Substitutions in a nanobody directed at a bacterial RelE/StbE family toxin

The site on this type II toxin-antitoxin mRNA interferase poses a problem of mixed chemistry. Its β-strands carry aliphatic and aromatic side chains among polar and charged ones, with loops and the start of a helix alongside. A binder has to cover the nonpolar surface without stranding the polar groups around it. All structures here are predicted, and every effect on binding is a computational judgement of the modelled interface rather than a measurement.

Target sequence: MVLYKTPSFIRAAKQLIKKNPYISNDFKNTLEKLAEDPFDAQLKTHKLKGRLFGSYACSVNYEIRIIFQLIKDDDKREKIILFEGIGTHDNVY

Starting nanobody: EVQLVESGGGVVQPGGSLRLSCVASRIKSGLEAMAWYRQTPGNQRDWLATILIEGGTAYADSVKGRFTVSRDNAKNTVYLQMNSLRPEDTALYYCRDYENDYWGQGTLVTVSS

The two are predicted to dock like this:
């Protein structure tokens, strides 16, 4: 999987890690698992409803979520993860 | 600064088709990731489709199979082909540039008898 990080996602991730340095390893591990398989059971990936309908969420830890889209390029048979946001449940939903 | 201008909205009967355009200007770098959203009164903007500069796409379930996003990189233009339109597709349609975090002003689509 190819990872595409939007500027807003990068800013949110940097702020979150600065405020909560202890999640840095969980964040790194989550990105590695997403790159291997976004539906790995440990990620607890699920499809969102409402304004984020069609997007997915996964767990960094019990509190922190990443919101992303799965993009496929059928011509290249390539799958891309576009990161939309990161934060606590209340801040991303 | 980047400007995004949507066009192609209008009034169409149920089952009809429209093609929306989003033209980007004043850009210094490519439009790496572009998306279409729509908004009905009193609601947040709903994501519809995303297209990457290399051609990769994603669609919201509500429009998959009916809407097709495409792009012409030579013209800095992204399109949304909307087929089999329904009254619930009535909305203000926006394009978005993820790289620069810009939105267009929107183009109105009305689907009614």

Numbering is sequential along each chain and follows no antibody scheme. Substitutions are always in the binder, and each candidate is built on and compared with the template, the best design up to that point.

In the starting model, the binder's CDR1 residues E32 and A33 lie against target Y4. In CDR2, T50, L52 and A58 gather around target I71, T50 hydrogen-bonds to target Q69, and T57 pairs its backbone with that of target K72. CDR3 reaches target Y4, T6, Q69 and L82 through Y98 and E99, while the framework meets the loop around target R51.

Y98F leaves predicted binding essentially unchanged, and the template stays. Removing the hydroxyl from this CDR3 ring costs the hydrogen bond to target Q69, but the phenylalanine keeps target L82 and trades contact with T6 for Q69 and E84. Elsewhere, binder E32 gains a hydrogen bond to target Y4 and binder D61 loses a salt bridge to target K47. The hydroxyl seems dispensable in this setting.

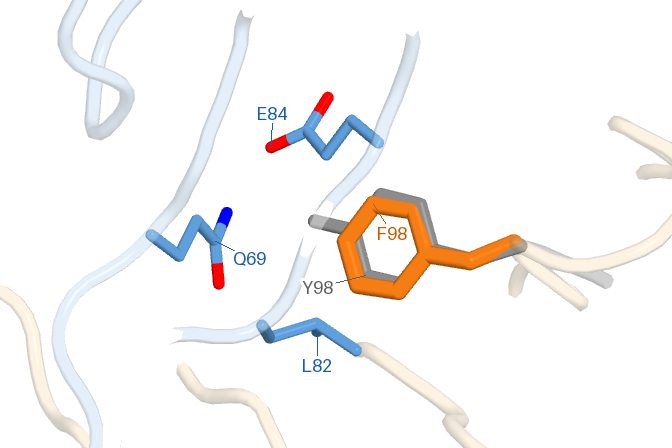
Y98F near target Q69, L82 and E84, with the old binder laid onto the new pose, the old side chain gray, the new one orange and target residues blue. In every panel, a dashed line is a polar contact in that particular model; the text follows the consensus of the predictions, so the two can differ.

A33R+E54Q+G56L+A58N is a far poorer predicted binder. No reliable pose emerges, so new contacts cannot be read. The template's alanines 33 and 58 rest against target Y4 and I71, and larger polar side chains may not fit there, though no single substitution can be blamed.

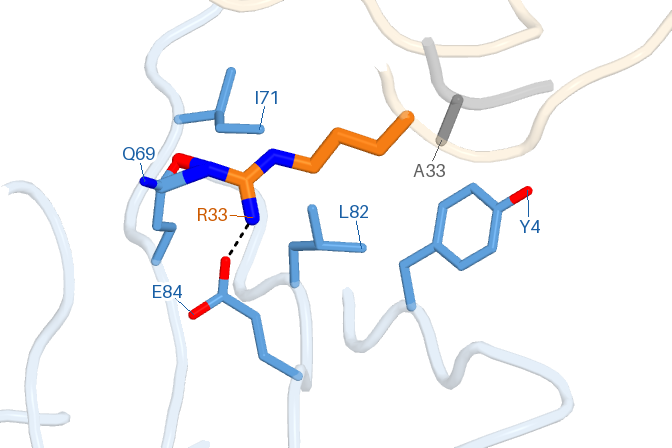
A33R with target Y4, Q69, I71, L82 and E84.

With A58S+E99D+N100Y, the modelled interface improves greatly, and this candidate becomes the template. In CDR3, D99 keeps the hydrogen bond that glutamate made to target Y4, and adds contact with target P7 and a backbone-to-backbone hydrogen bond with target S8. Y100 also lies against P7, where asparagine had no steady partner; aromatic rings often pair well with proline. S58 only grazes target L70 and I71. Elsewhere, binder A33 shifts from target Y4 to L82, and binder E54 forms a salt bridge with target K76. The closer fit of CDR3 to the helix start plausibly explains the gain, but the substitutions share the credit.

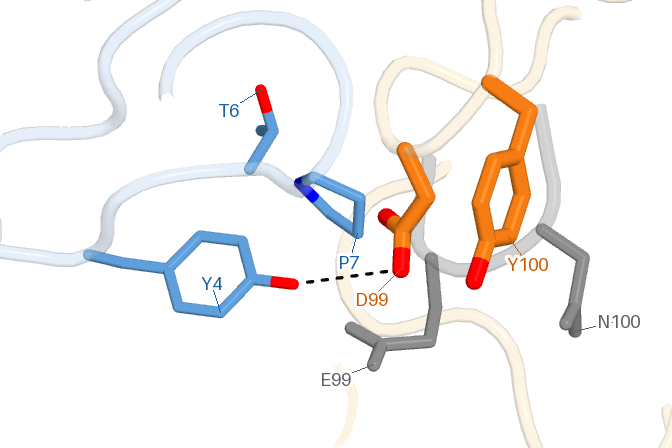
E99D and N100Y with target Y4, T6 and P7.

E54D is predicted to weaken binding and is dropped. The salt bridge from this CDR2 position to target K76 survives, but the shorter side chain puts its carboxylate close to target D73. Repulsion between the acids is a likely cause.

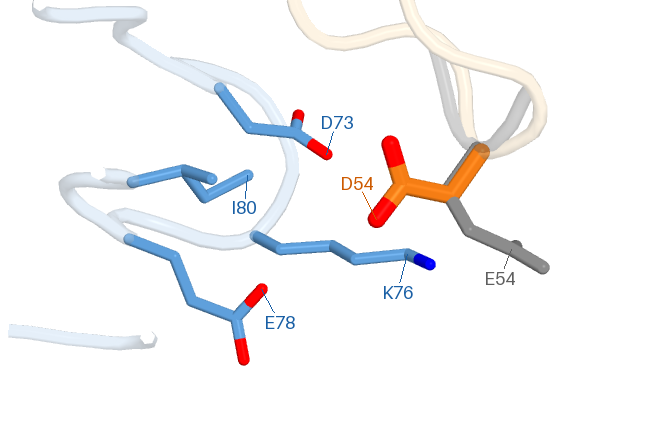
E54D with target D73, K76, E78 and I80.

D101H scores below the template. Whereas this CDR3 aspartate only brushes target S8, histidine hydrogen-bonds to S8 and to the backbone of target E84, and leans against E84 as well. Framework Q44 loses its packing against target R51, but the contacts do not clearly explain the decline.

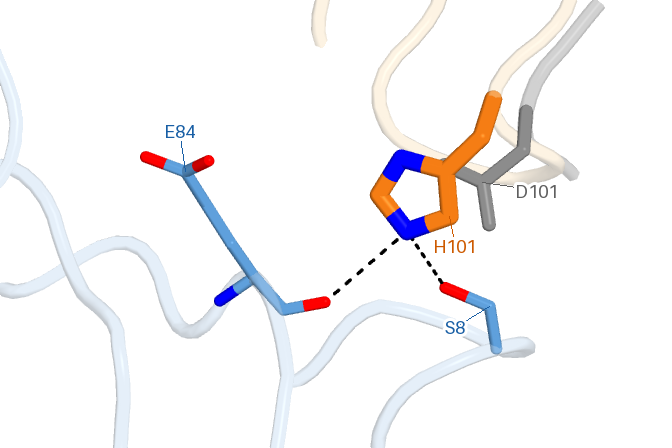
D101H with target S8 and E84.

Under L52I+E54L+Y98L+D101A, the modelled interface deteriorates sharply. I52 keeps target I80 but loses I71, and L54 cannot form the salt bridge to target K76. L98 holds only target L82, giving up E84 and the hydrogen bonds to Q69 and S8, while A101 has no steady partner. Losses across both CDR2 and CDR3 probably add up.

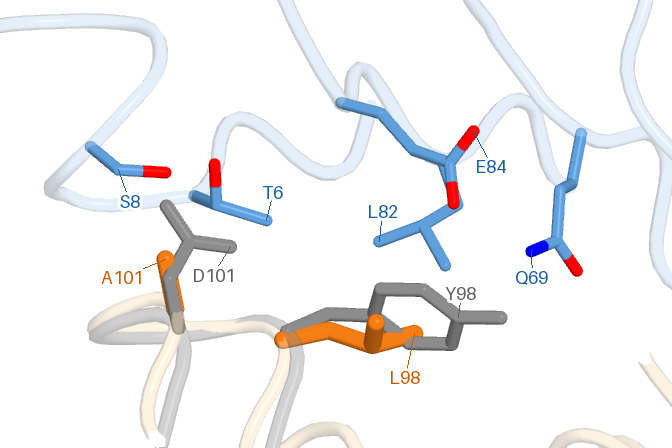
Y98L and D101A with target T6, S8, Q69, L82 and E84.

A33Y+T50V+L52F+S58G scores far below the template, with no dependable pose. Valine resembles threonine in shape but lacks the hydroxyl through which binder T50 bonds to target Q69. Tyrosine at 33 also demands much more room than the alanine beside target L82. Either could contribute, and the effects of F52 and G58 cannot be separated from theirs.

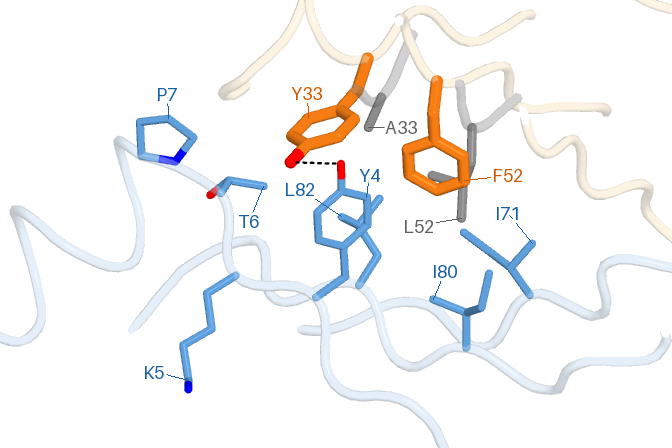
A33Y and L52F with target Y4, P7, I71, I80 and L82.

K28P+A33V+I53L is predicted to weaken binding severely, again leaving the pose unresolved. Of these binder residues, only A33 has a steady contact in the template, with target L82. A branched side chain may crowd that spot, although proline at 28 could instead be reshaping CDR1.

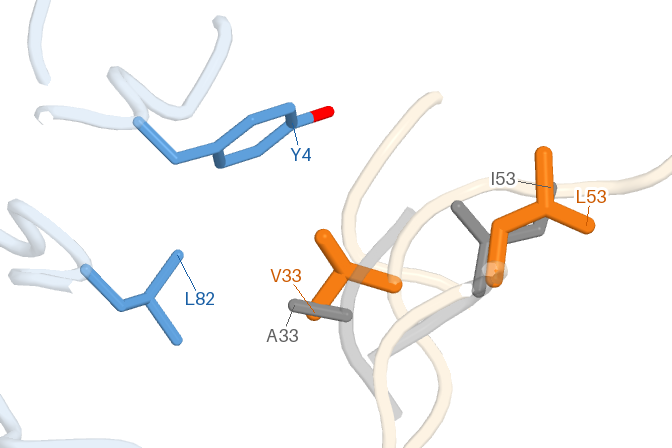
A33V and I53L with target Y4 and L82.

A33L+L52E+D99E is a much poorer predicted binder and yields no trustworthy pose. It enlarges residue 33, lengthens the acid that meets target Y4 and P7, and puts a charge where leucine covered target I71 and I80. A carboxylate would be poorly solvated against those isoleucines, but its share of the loss is unknown.

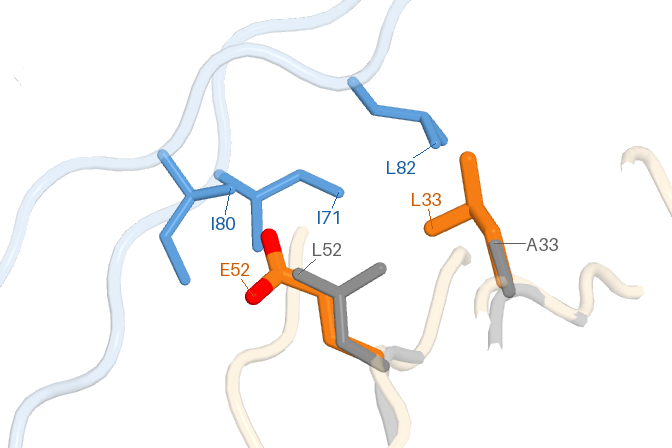
L52E and A33L near target I71, I80 and L82, with the variant laid onto the earlier design's pose.

With D99E alone, the modelled interface deteriorates greatly. The glutamate only skims target P7, the hydrogen bonds to target Y4 and S8 disappear, and neighbouring binder Y100 loses its contact with P7. The charge is the same, so the extra methylene apparently prevents CDR3 from seating against the helix. This supports a role for the shorter acid in the earlier gain.

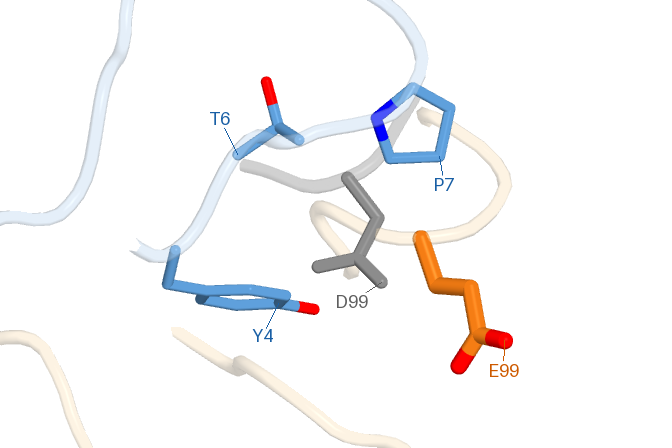
D99E with target Y4, T6 and P7.

G56P is a better predicted binder and becomes the template. Glycine at this CDR2 position makes only glancing contact with target I71, K72 and D73, whereas the proline ring settles against D73 and I80. The backbone hydrogen bond between binder T57 and target K72 is lost. Added packing, perhaps with a stiffer loop, appears to outweigh that cost.

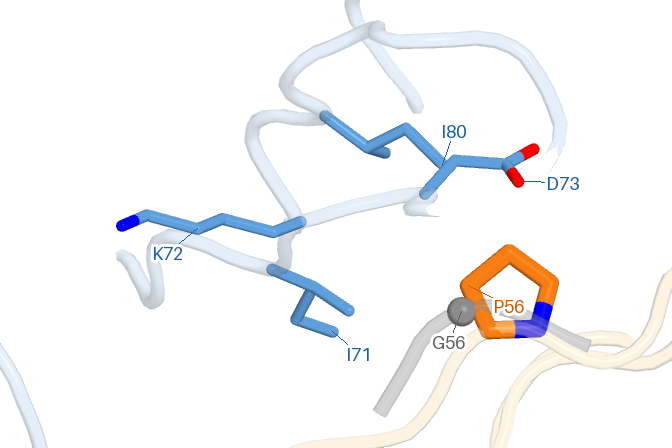
G56P with target I71, K72, D73 and I80.

E32M+T50V+D99I is predicted to weaken binding drastically, and no settled pose is found. Each substitution makes a polar residue nonpolar. The side chains that hydrogen-bond to target Q69 and Y4, from binder T50 and D99 respectively, are removed together, which may leave those target groups without partners.

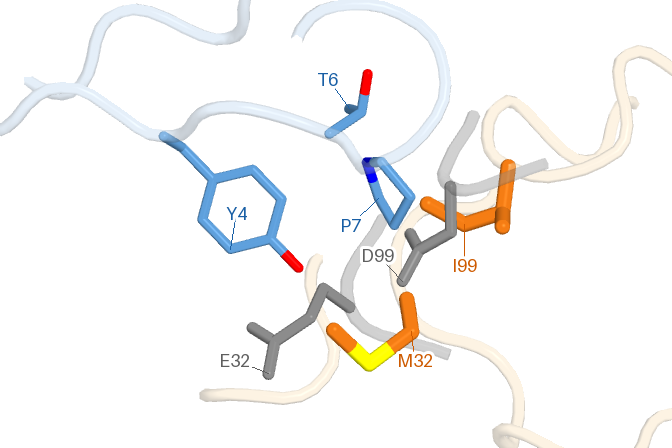
D99I and E32M with target Y4, T6 and P7.

T57I scores far below the template. Both threonine and isoleucine make only marginal contact with target I71 and K72, so local contacts do not explain the result. Farther away, binder Y100 loses target P7 and binder R96 gains a salt bridge with target E84, hinting at a shift in how CDR3 sits.

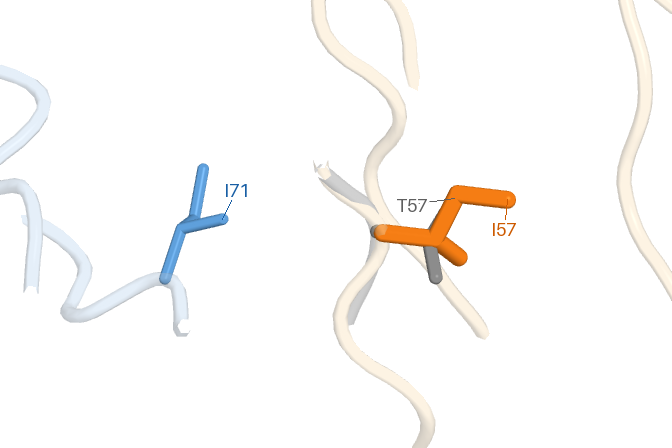
T57I with target I71.

L52Y+I53R+P56G+D101N is predicted to strengthen binding and takes over as the template. Y52 keeps the leucine's contacts with target I71 and I80 and extends to target Y4, spanning more of the nonpolar patch. Restoring glycine at 56 gives up the proline's packing, while the backbone bond from binder T57 to target K72 returns. N101 hydrogen-bonds to target S8, and R53 has no steady partner. Binder W47 also gains contact with target F53, and binder D99 with target Y4. The larger ring and the neutral amide are both plausible contributors, but neither is tested alone.

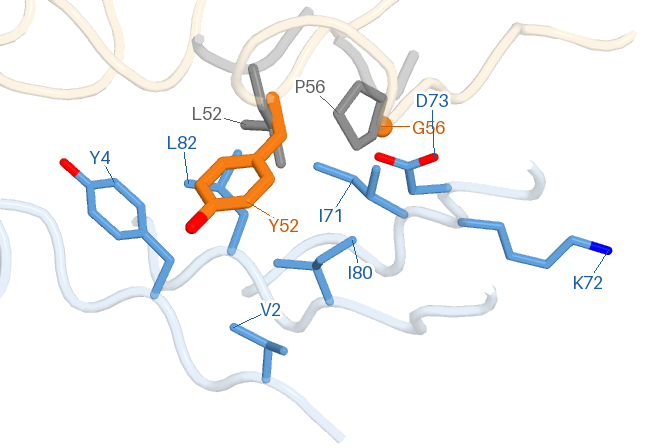
L52Y and P56G with target V2, Y4, I71, K72, D73, I80 and L82.

With G30P+Y52L+N101D, the modelled interface deteriorates, and the template is kept. P30 in CDR1, like the glycine, has no steady contact. L52 still reaches target Y4, I71 and I80, and D101 still bonds to target S8, so the substituted residues' contacts explain little. However, binder Y98 and D99 each lose a backbone hydrogen bond to S8, and D99 loses its packing against Y4. The result fits a preference for Y52 or N101, though the proline could also be responsible.

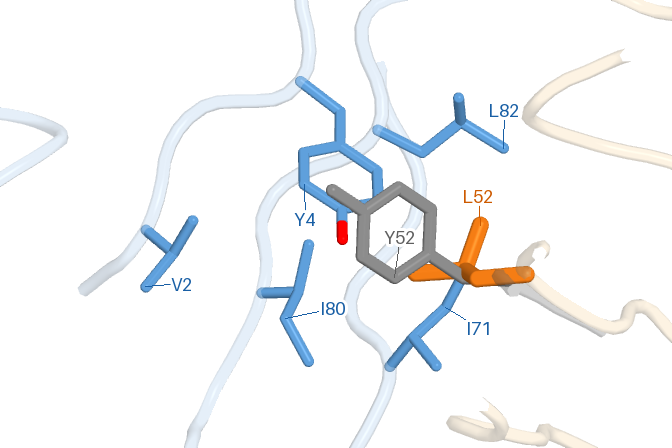
Y52L with target V2, Y4, I71, I80 and L82.

G55Q+Y98S+Y100S is a far poorer predicted binder and adopts a different pose. There, Q55 touches target Y4 and hydrogen-bonds to target E78. S98 retains target Q69 and L82 but loses S8 and E84, and S100 leaves target P7 for a faint contact with target R51. Removing both CDR3 rings probably takes away surface that holds the original orientation, although replacing the CDR2 glycine may also matter.

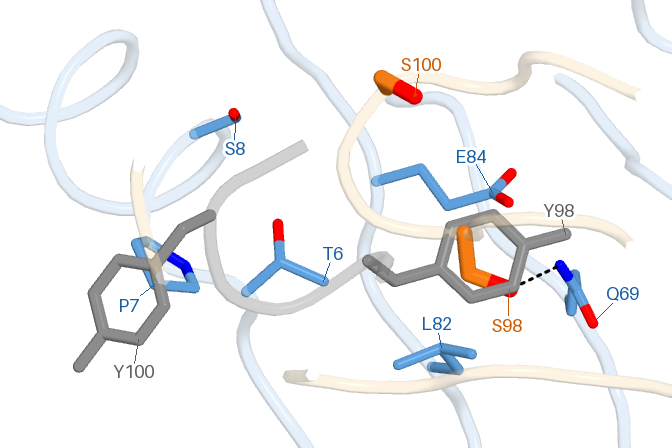
Y98S and Y100S with target T6, P7, S8, Q69, L82 and E84.

The best design overall carries L52Y+I53R+A58S+E99D+N100Y+D101N relative to the start, with position 56 back to glycine. It is a far better predicted binder than the starting nanobody, and its interface is modelled with confidence.

Final nanobody: EVQLVESGGGVVQPGGSLRLSCVASRIKSGLEAMAWYRQTPGNQRDWLATIYREGGTSYADSVKGRFTVSRDNAKNTVYLQMNSLRPEDTALYYCRDYDYNYWGQGTLVTVSS

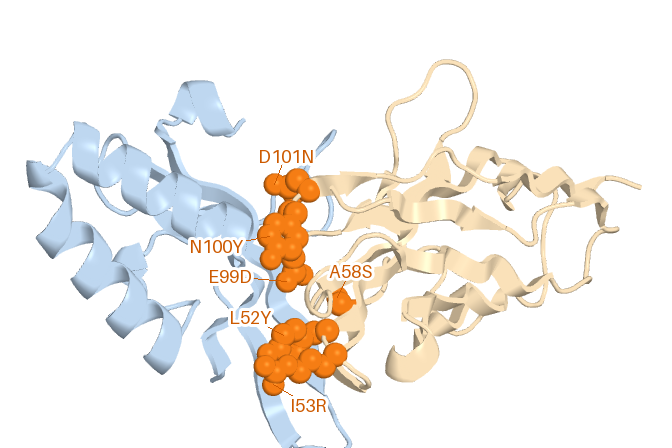
The final complex, with the target pale blue, the binder pale orange and side chains that differ from the start as orange spheres.

The predictions favor a binder that seats CDR3 against target Y4, P7 and S8 while covering I71, I80 and L82. The clearest preference is for aspartate at binder position 99, where even glutamate is very costly. Around it, the favored design has aromatic rings at 98 and 100 and asparagine at 101 to bond with target S8. In CDR2 it has tyrosine at 52 across the nonpolar patch, threonine at 50 for target Q69, threonine at 57, and glycine or proline at 56. Framework Q44 and W47 complete the interface at target R51, F53 and G54.

Single substitutions argue against aspartate at binder position 54, near target D73, and against isoleucine at 57 and histidine at 101. Evidence from combined substitutions is less certain, but points to keeping alanine at 33 beside target L82 and to avoiding an acid at 52, nonpolar replacements at 50 and 99, and smaller side chains in place of the CDR3 rings.